Changing a nanobody against a Rhynchospora polyketide cyclase/dehydrase

The target is a polyketide cyclase/dehydrase from Rhynchospora: MEQPQMERMEGKVTATVHLATADQAWILLSNFCDFHSWHPGVKICRKESGTLGVPGCIRYCQGPDKEDGIPADWANEELLSFDPTGHAFSYKMMENNMGFGQFTAKFRVVDSKKEGLNEGKGCELEWSFEGEPIKGTTKEALIARLQAGLTGMAKRVDEVFSQVPKAA

The starting nanobody, numbered sequentially like the target: QVQLVESGGGLVQAGGTLKLSCAASGSISSLSVMAWYRQAPGKQRELVASILFYDLTFYADSVKGRFTISKDNAENTLYLRMNSLKPEDTAVYYCKANGIKSWDKDKYWGQGTQVTVSS

A model of the two together, with the target as the first chain:
């Protein structure tokens, strides 16, 4: 009873990219401060401080405008690790208006050899998290939000790579 | 809304060089994927070269090593430099671009420029 007294949330979502290799998807999705180009729920993303690809870099992210004059969701997020060989980075939530306390996330691109994908192309996007319960949302609602965003990112990568010449 | 206008086509002898331009009415830094297509008489339009986010470039095998796609954000212009031209490159060349914010709605095409390569 006393050992598991800390409330923690953790989860993982995945999405399939069909038209790009893991290396190609990583090149597109690893720009920490260009998140709005890839995530449909992010309207604004900019570097607040630090150097791209270097732990300690902070990005500002803002979601779509809301109805009734309610402020858009926003957050500052700090890069914690950046592993270009492993196609992974992790970050933590900083200041935000979404009720996040301690929260850490990891993004990874995984080479999906033969896992229901056609040969020559394909990879899996993974987005995992761990942290304190979030004020104003449930774990299930958070997972659903993360899944929708990741699915949108995968579709965006596929849209982009549908517009490259096919190899002969 | 963005408008694309191609120029730089013309008649050239085999082995020659042409540089196509595609002028945009807005900032091309607001566009995501830009590409050149071509259509020869009686054939389907084919994708020749693409320039993606972060200036990643891709080429059809038939033009690899001979054509170079590039862009100039300050001039709001996409380019296709075509070297070692062959009669098989004869086609109308079209510029295409997508908007950053409208992933499947903002697709812009130019009207085309004719390239004719004589043997």
């Amino acid at each position: 009873m006393e050992q598991p007294q800390m409330e923690r949330m953790e989860g993982k979502v995945t999405a399939t990219v069909h038209l790009a290799t893991a290396d190609q998807a990583w090149i597109l999705l690893s720009n920490f401060c260009d998140f709005h180009s890839w995530h449909p729920g992010v309207k604004i993303c900019r570097k607040e401080s630090g150097t791209l690809g270097v732990p300690g870099c902070i990005r500002y992210c803002q979601g779509p405008d809301k109805e009734d004059g309610i402020p858009a969701d926003w957050a500052n997020e700090e890069l914690l690790s950046f592993d270009p060989t492993g196609h992974a980075f992790s970050y933590k939530m900083m200041e935000n208006n979404m009720g996040f306390g301690q929260f850490t996330a990891k993004f990874r691109v995984v080479d999906s050899k033969k896992e229901g994908l056609n040969e020559g192309k394909g990879c899996e996007l993974e987005w995992s998290f761990e942290g304190e319960p979030i004020k104003g949302t449930t774990k299930e609602a958070l997972i659903a939000r993360l899944q929708a965003g990741l699915t949108g990112m995968a579709k965006r990568v596929d849209e982009v790579f549908s517009q490259v010449p096919k190899a002969a | 809304q963005v408008q694309l206008v191609e120029s730089g086509g013309g008649l050239v002898q085999a082995g020659g060089t042409l540089k196509l331009s595609c002028a945009a009415s807005g900032s091309i830094s607001s566009l995501s994927v830009m590409a050149w297509y071509r259509q020869a008489p009686g054939k389907q339009r084919e994708l020749v070269a693409s320039i993606l986010f972060y200036d990643l470039t891709f080429y059809a095998d038939s033009v690899k090593g001979r054509f170079t796609i590039s862009k100039d954000n300050a001039e709001n212009t996409l380019y296709l430099r075509m070297n070692s031209l062959k009669p098989e490159d004869t086609a109308v060349y079209y510029c295409k671009a997508n908007g950053i914010k409208s992933w499947d709605k903002d697709k812009y095409w130019g009207q085309g420029t004719q390239v004719t390569v004589s043997s």

All structures and binding effects here are computed, not measured.

The first design changes Y to N at position 54 and F to S at position 58, both in CDR2. Y54 rests against target L28, N31 and D34 and hydrogen-bonds to D34, W38 and the L28 backbone, while F58 lies on target F161 and V164. As far as predicted binding goes, the pair is highly detrimental. No reliable pose emerges, probably because small polar side chains cannot cover the surface the rings did. The starting nanobody remains the template, the best design so far and the basis for further changes.

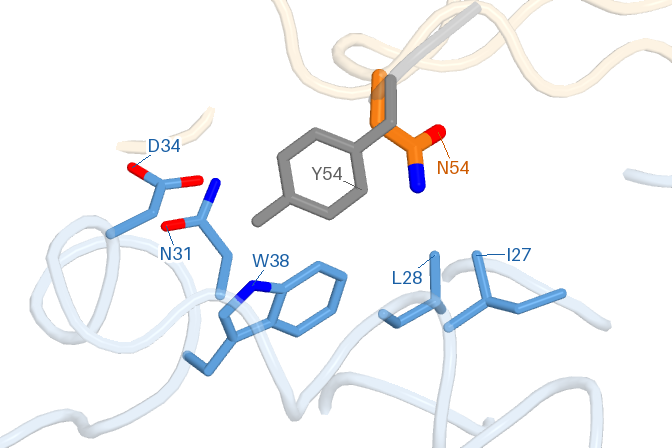
Y to N at position 54, laid onto the template's pose near target L28, D34 and W38, with the old side chain gray, the new one orange and target residues blue. Each close-up shows one of several predicted models, with close polar atoms joined by dashes; the text follows the consensus of the predictions, so the two can differ.

The next design changes S to Q at position 50, L to M at 52 and F to Y at 58. S50 hydrogen-bonds to the target's Q163 backbone and touches V164, L52 sits on target V160, F161 and V164, and F58 shares the latter two. Scoring suggests much poorer binding, and the placement becomes uncertain. Longer side chains and an added hydroxyl may fit badly on this greasy helical patch.

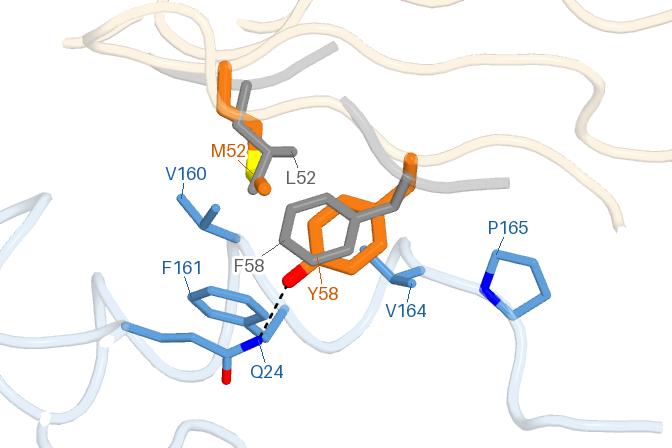
F to Y at position 58 and L to M at 52, beside target V160, F161 and V164.

Another design changes V to H at position 33, S to G at 50 and D to Y at 104. V33, in CDR1, contacts target V160 and Q163, S50 bonds to the target's Q163 backbone, and D104, in CDR3, grazes target E159. Following these changes, the modelled complex shows severely impaired binding and no dependable pose. Glycine lacks serine's hydroxyl, and histidine may be too large or polar beside target V160.

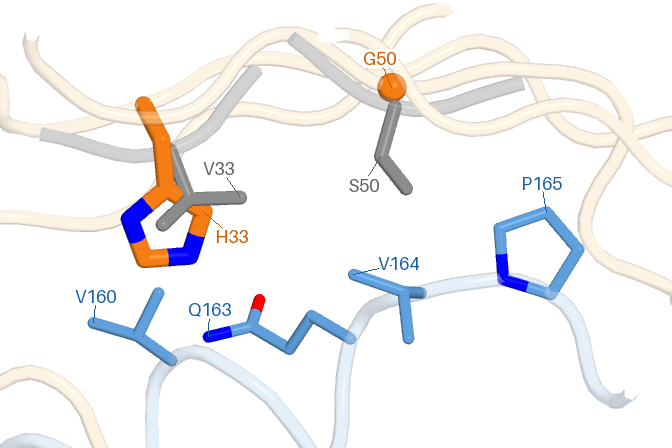
S to G at position 50 and V to H at 33, laid onto the template's pose near target V160, Q163 and V164.

Next come F to Y at position 53, Y to G at 54 and F to L at 58. F53 nestles against target S37, W38, R156 and V160, Y54 bonds to target D34 and W38, and F58 covers target F161 and V164. The predicted effect on binding is strongly detrimental. The model cannot place this design with confidence. Losing the whole side chain at 54 is a plausible cause, though the other changes may contribute.

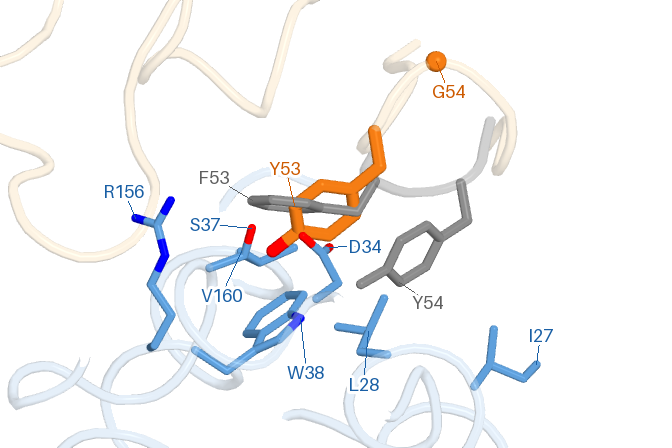
F to Y at position 53 and Y to G at 54, laid onto the template's pose near target D34, S37 and W38.

The following design pairs Y to L at position 54 with I to L at 100. Y54 both packs and hydrogen-bonds around target D34, whereas I100, in CDR3, only brushes target R156. The model returns greatly impaired binding, without a trustworthy pose. Leucine is hydrophobic but cannot hydrogen-bond through its side chain, so greasiness alone seems insufficient at 54.

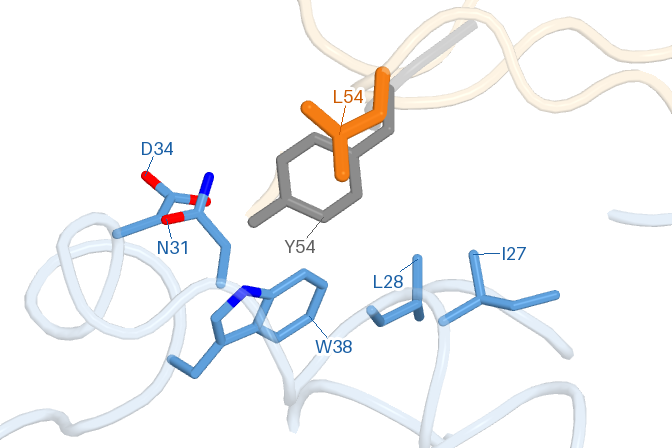
Y to L at position 54, beside target L28, D34 and W38.

Now the changes are F to R at position 53, Y to N at 54 and W to G at 103. All three original rings contact target W38, and W103, in CDR3, also lies against target P40, G152 and R156. For predicted binding, the combination is very harmful. No convincing pose results. Removing so much aromatic surface at once may be the reason, but the individual effects cannot be separated.

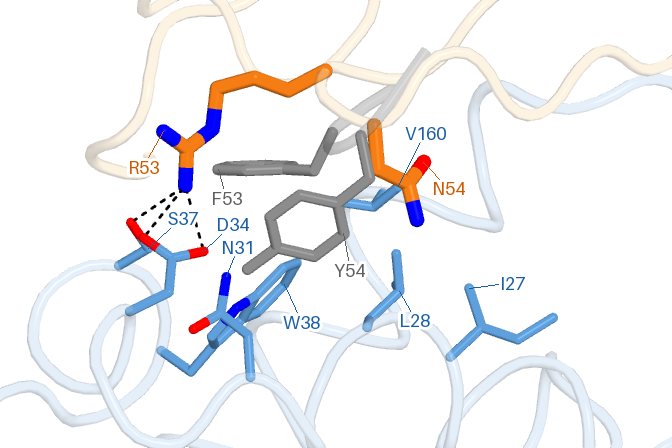
F to R at position 53 and Y to N at 54, near target D34, S37 and W38.

A further design changes S to Q at position 32, Y to L at 54 and W to L at 103. S32, in CDR1, hydrogen-bonds to target R156, and Y54 and W103 both reach target W38. Scoring points to far weaker binding, with the nanobody's position unresolved. Leucine again cannot supply the hydrogen bonds of Y54, which may explain part of the drop.

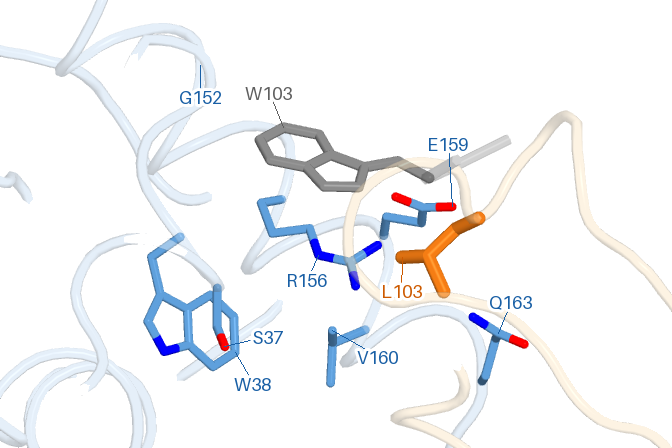
W to L at position 103, laid onto the template's pose near target W38, G152 and R156.

The next pair is F to L at position 53 and Y to E at 54. F53 leans on target S37 and W38, and Y54 bonds to target D34 and W38. After these changes, the computed complex shows a steep loss of binding and no settled pose. Glutamate would put a negative charge near the acidic target D34, probably compounding the loss of the rings.

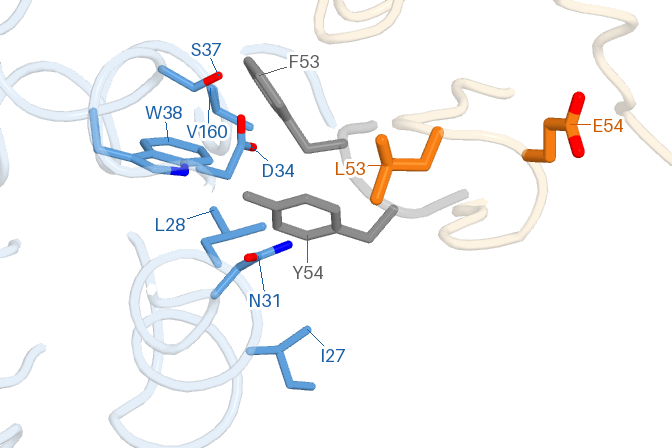
F to L at position 53 and Y to E at 54, laid onto the template's pose near target D34, S37 and W38.

Another design changes F to I at position 58 and W to G at 103. F58 spans target F161 and V164, and W103 covers target W38, P40, G152 and R156. The modelled effect on binding is highly unfavorable. The pose shifts: I58 keeps only target F161, and the G103 backbone bonds to target E159. Binder N98 gains packing on target Q163, but binder S50 loses its bond to that residue's backbone, L52 leaves target V164 and F53 leaves target S37. The smaller side chains apparently fail to hold CDR2 in place.

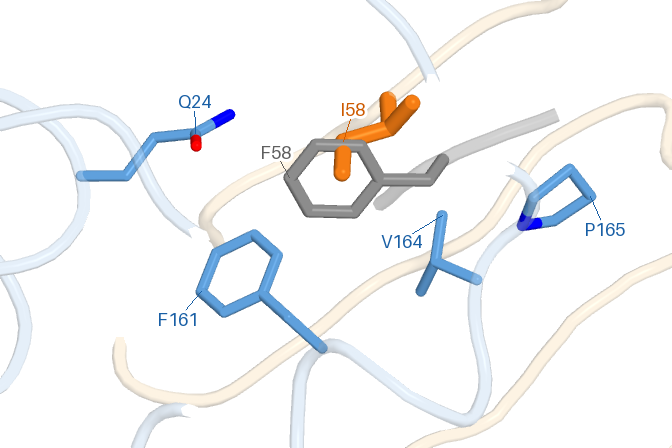
F to I at position 58, beside target F161, V164 and P165.

Then come F to R at position 53, K to R at 101 and W to G at 103. F53 and W103 both contact target W38 and R156, while K101 has no lasting contact. The model reports improved binding, and this design becomes the template. R53 forms a salt bridge with target D34, hydrogen-bonds to target S37 and still packs against S37 and W38. R101 bonds to the target backbone at P40 and V42, while G103 hardly contacts anything. Binder V33 and D61 lose packing on target V160 and A168, respectively.

Arginine likely suits position 53 because its stem can pack while its tip meets an acid, though no change is tested alone. The same changes at 53 and 103 fared badly alongside N54, which suggests that they need Y54, R101 or both.

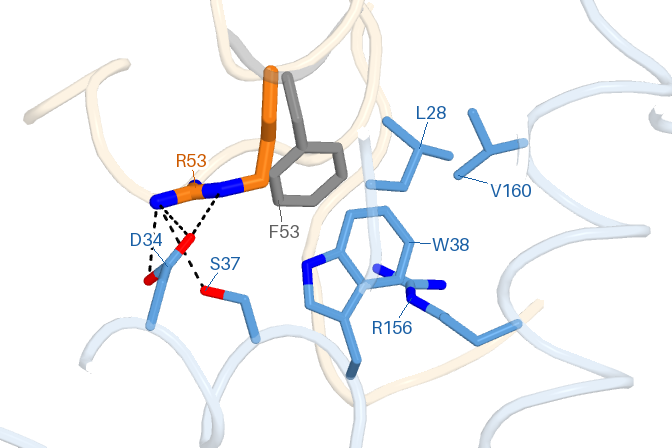
F to R at position 53, beside target D34, S37 and W38.

On this template, the next design changes S to V at position 50, N to Y at 98 and R to W at 101. S50 and N98 hydrogen-bond to target Q163, and R101 to the target backbone at P40 and V42. In terms of expected binding, the set is severely detrimental. The model finds no credible pose, perhaps because more hydrophobic side chains cannot reproduce those polar links.

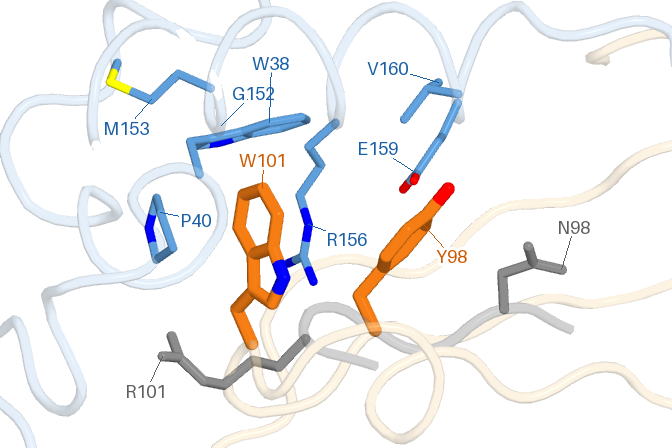
R to W at position 101 and N to Y at 98, near target W38, P40, R156 and E159.

Next are V to Y at position 33, G to Y at 99 and I to E at 100. V33 touches target Q163, the backbones of G99 and I100 bond to target R156, and I100 also rests on target S37. Scoring suggests poorer binding. Y33 keeps its contact with target Q163 and bonds to its backbone, and E100 forms a salt bridge with target R156, but Y99 makes no steady contact. The new bonds apparently do not repay the lost backbone bonds and packing.

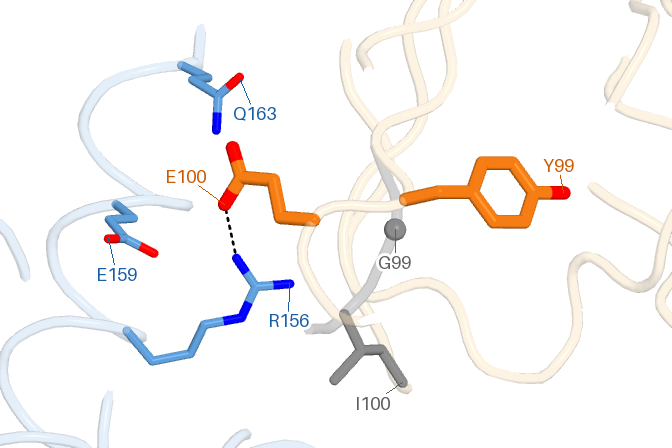
I to E at position 100 and G to Y at 99, with the template laid onto the new pose near target R156, E159 and Q163.

The following design changes R to T at position 53, Y to I at 54 and I to H at 100. R53 and Y54 both engage target D34 and W38, and I100 contacts target S37 and R156. With these changes, the predicted complex shows sharply impaired binding and an uncertain pose. Threonine cannot form the salt bridge, nor isoleucine the side-chain hydrogen bonds, so target D34 probably loses its partners.

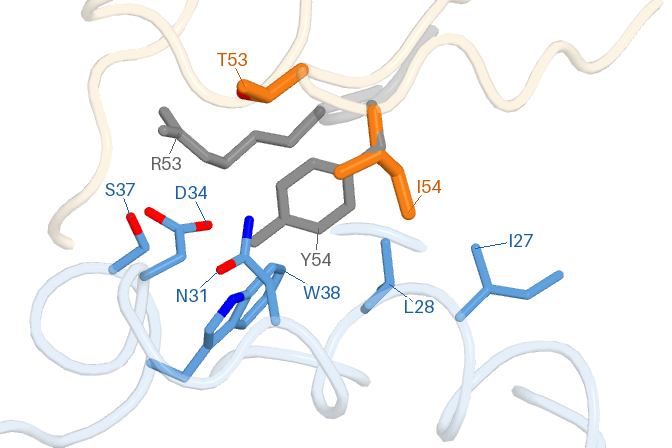
Y to I at position 54 and R to T at 53, near target D34, S37 and W38.

Another pair is S to N at position 32 and S to G at 102. S32 hydrogen-bonds to target R156, while S102 has no stable contact. The computed effect on binding is favorable, and this design becomes the template. N32 bonds to the target's S37 backbone and packs against W38, while G102 just grazes target E159. Binder V33 and D61 regain their packing, although Y54 loses its bond to the target's L28 backbone and G99 its bond to target R156. Asparagine's longer reach may help, as may glycine's flexibility in CDR3.

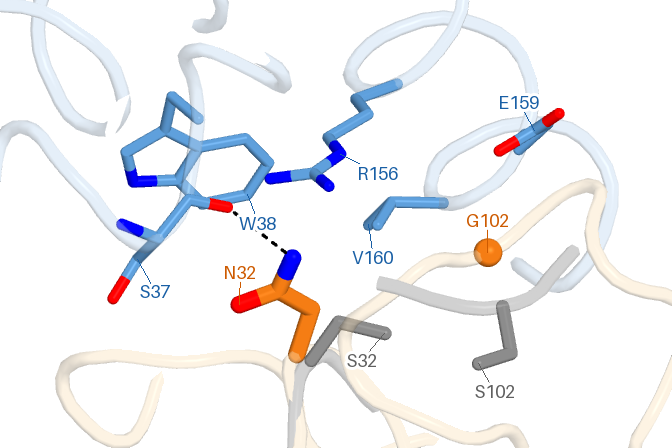
S to N at position 32 and S to G at 102, near target S37, W38, R156 and E159.

From there, a design changes Y to N at position 54, N to L at 98 and I to L at 100. Y54 bonds to target D34 and W38, N98 bonds to target Q163, and I100 rests on target S37. The model predicts greatly impaired binding. N54 only skims target I27 and L28, L98 trades its hydrogen bond for packing on target E159 and V160, and L100 stays on target S37. Binder Y37 and R101 pick up bonds to target Q163 and P40, but N32 loses its contacts and L52 leaves target F161. Asparagine seems too short to do tyrosine's job at 54.

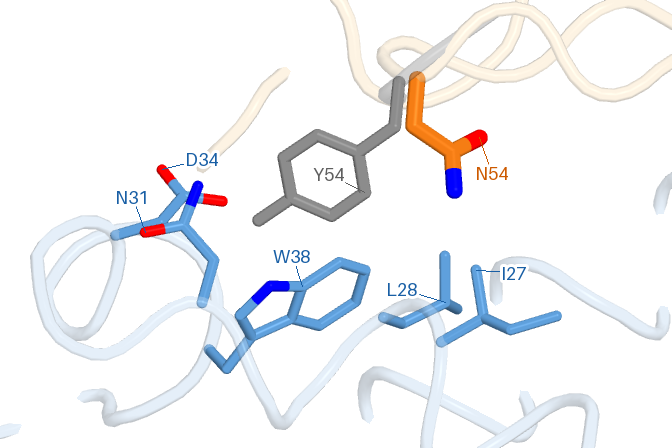
Y to N at position 54, beside target I27, L28, D34 and W38.

The next design changes V to A at position 33 and I to L at 100. V33 lies against target V160 and Q163, and I100 against target S37. As far as modelled binding goes, the pair is strongly detrimental. A33 scarcely reaches target V160, and binder D61 loses packing on target A168. L100 keeps target S37 and adds a backbone bond to target R156. A gap left by alanine is the likelier cause, though leucine cannot be cleared.

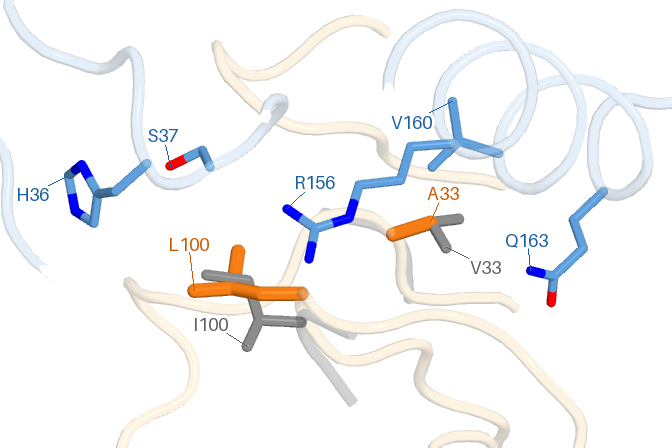
I to L at position 100 and V to A at 33, near target S37, R156, V160 and Q163.

Then come L to G at position 52, R to W at 53 and G to Y at 102. L52 covers target V160, F161 and V164, R53 pairs with target D34, and G102 lightly touches target E159. Scoring indicates much poorer binding, and no reliable pose is found. Giving up both hydrophobic packing and the salt bridge probably costs more than the new rings can return.

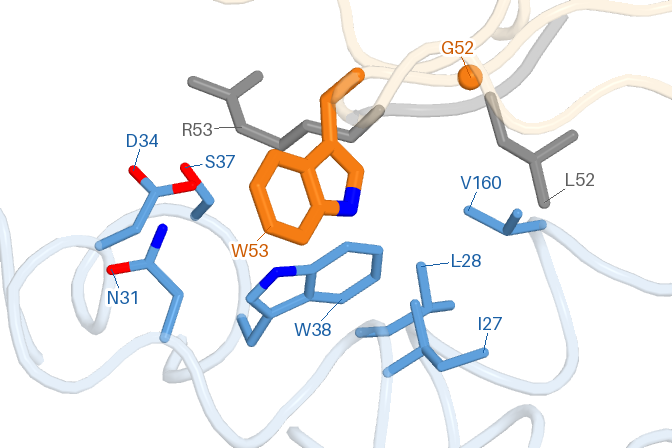
R to W at position 53 and L to G at 52, laid onto the template's pose near target D34, W38 and V160.

Another design changes L to F at position 52 and Y to S at 54. L52 fits against target V160, F161 and V164, and Y54 against target L28, N31 and D34. Following these changes, the modelled complex shows heavily impaired binding and no clear pose. Phenylalanine may crowd the helix, while serine keeps a hydroxyl but lacks tyrosine's reach.

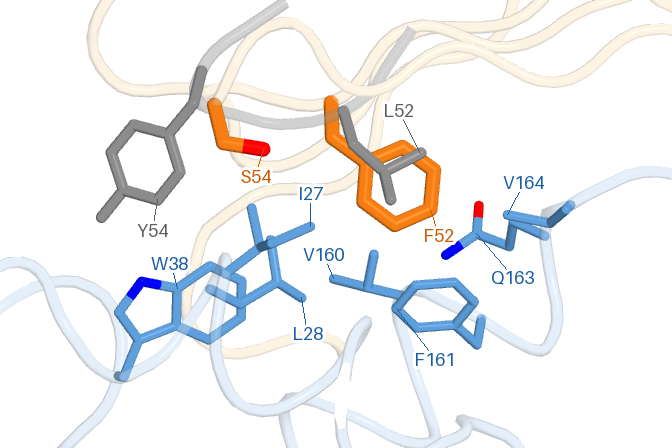
L to F at position 52 and Y to S at 54, laid onto the template's pose near target L28, W38, V160 and F161.

The best design overall carries S to N at position 32, F to R at 53, K to R at 101, S to G at 102 and W to G at 103. It is predicted to bind better than the start, with a confidently modelled interface.

Its sequence: QVQLVESGGGLVQAGGTLKLSCAASGSISSLNVMAWYRQAPGKQRELVASILRYDLTFYADSVKGRFTISKDNAENTLYLRMNSLKPEDTAVYYCKANGIRGGDKDKYWGQGTQVTVSS

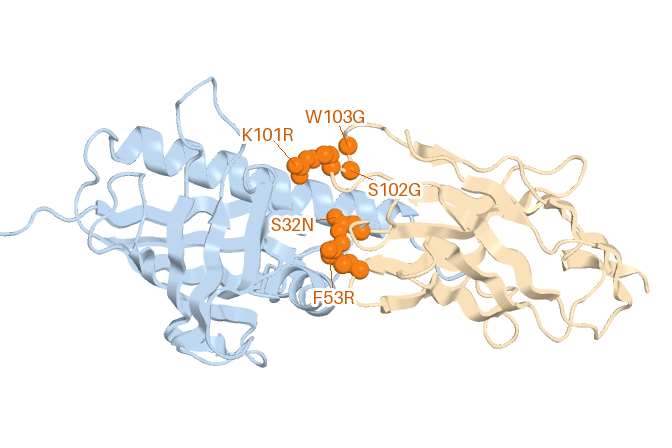
The final complex, with the target pale blue, the nanobody pale orange and the side chains that differ from the start as orange spheres.

Around target D34, S37 and W38, the predictions favor side chains that both pack and hydrogen-bond: tyrosine at binder position 54, a positively charged arginine at 53 and asparagine at 32. Every design that replaces Y54 fares far worse, although always with other changes present. Along target V160, F161 and V164, they favor the close hydrophobic fit of binder V33, L52 and F58, with framework L47 alongside. Target Q163 takes polar partners in binder S50, K96 and N98.

In CDR3, the favored designs keep G99 and I100 and can do without the ring at 103. The glycines at 102 and 103 and the arginine at 101 are never tested alone, and R101 is not among the final design's listed contacts. The predictions argue against removing Y54, putting an acid near target D34, resizing the hydrophobic side chains on the helix, or trading the hydrogen bonds to target Q163 for greasy contact.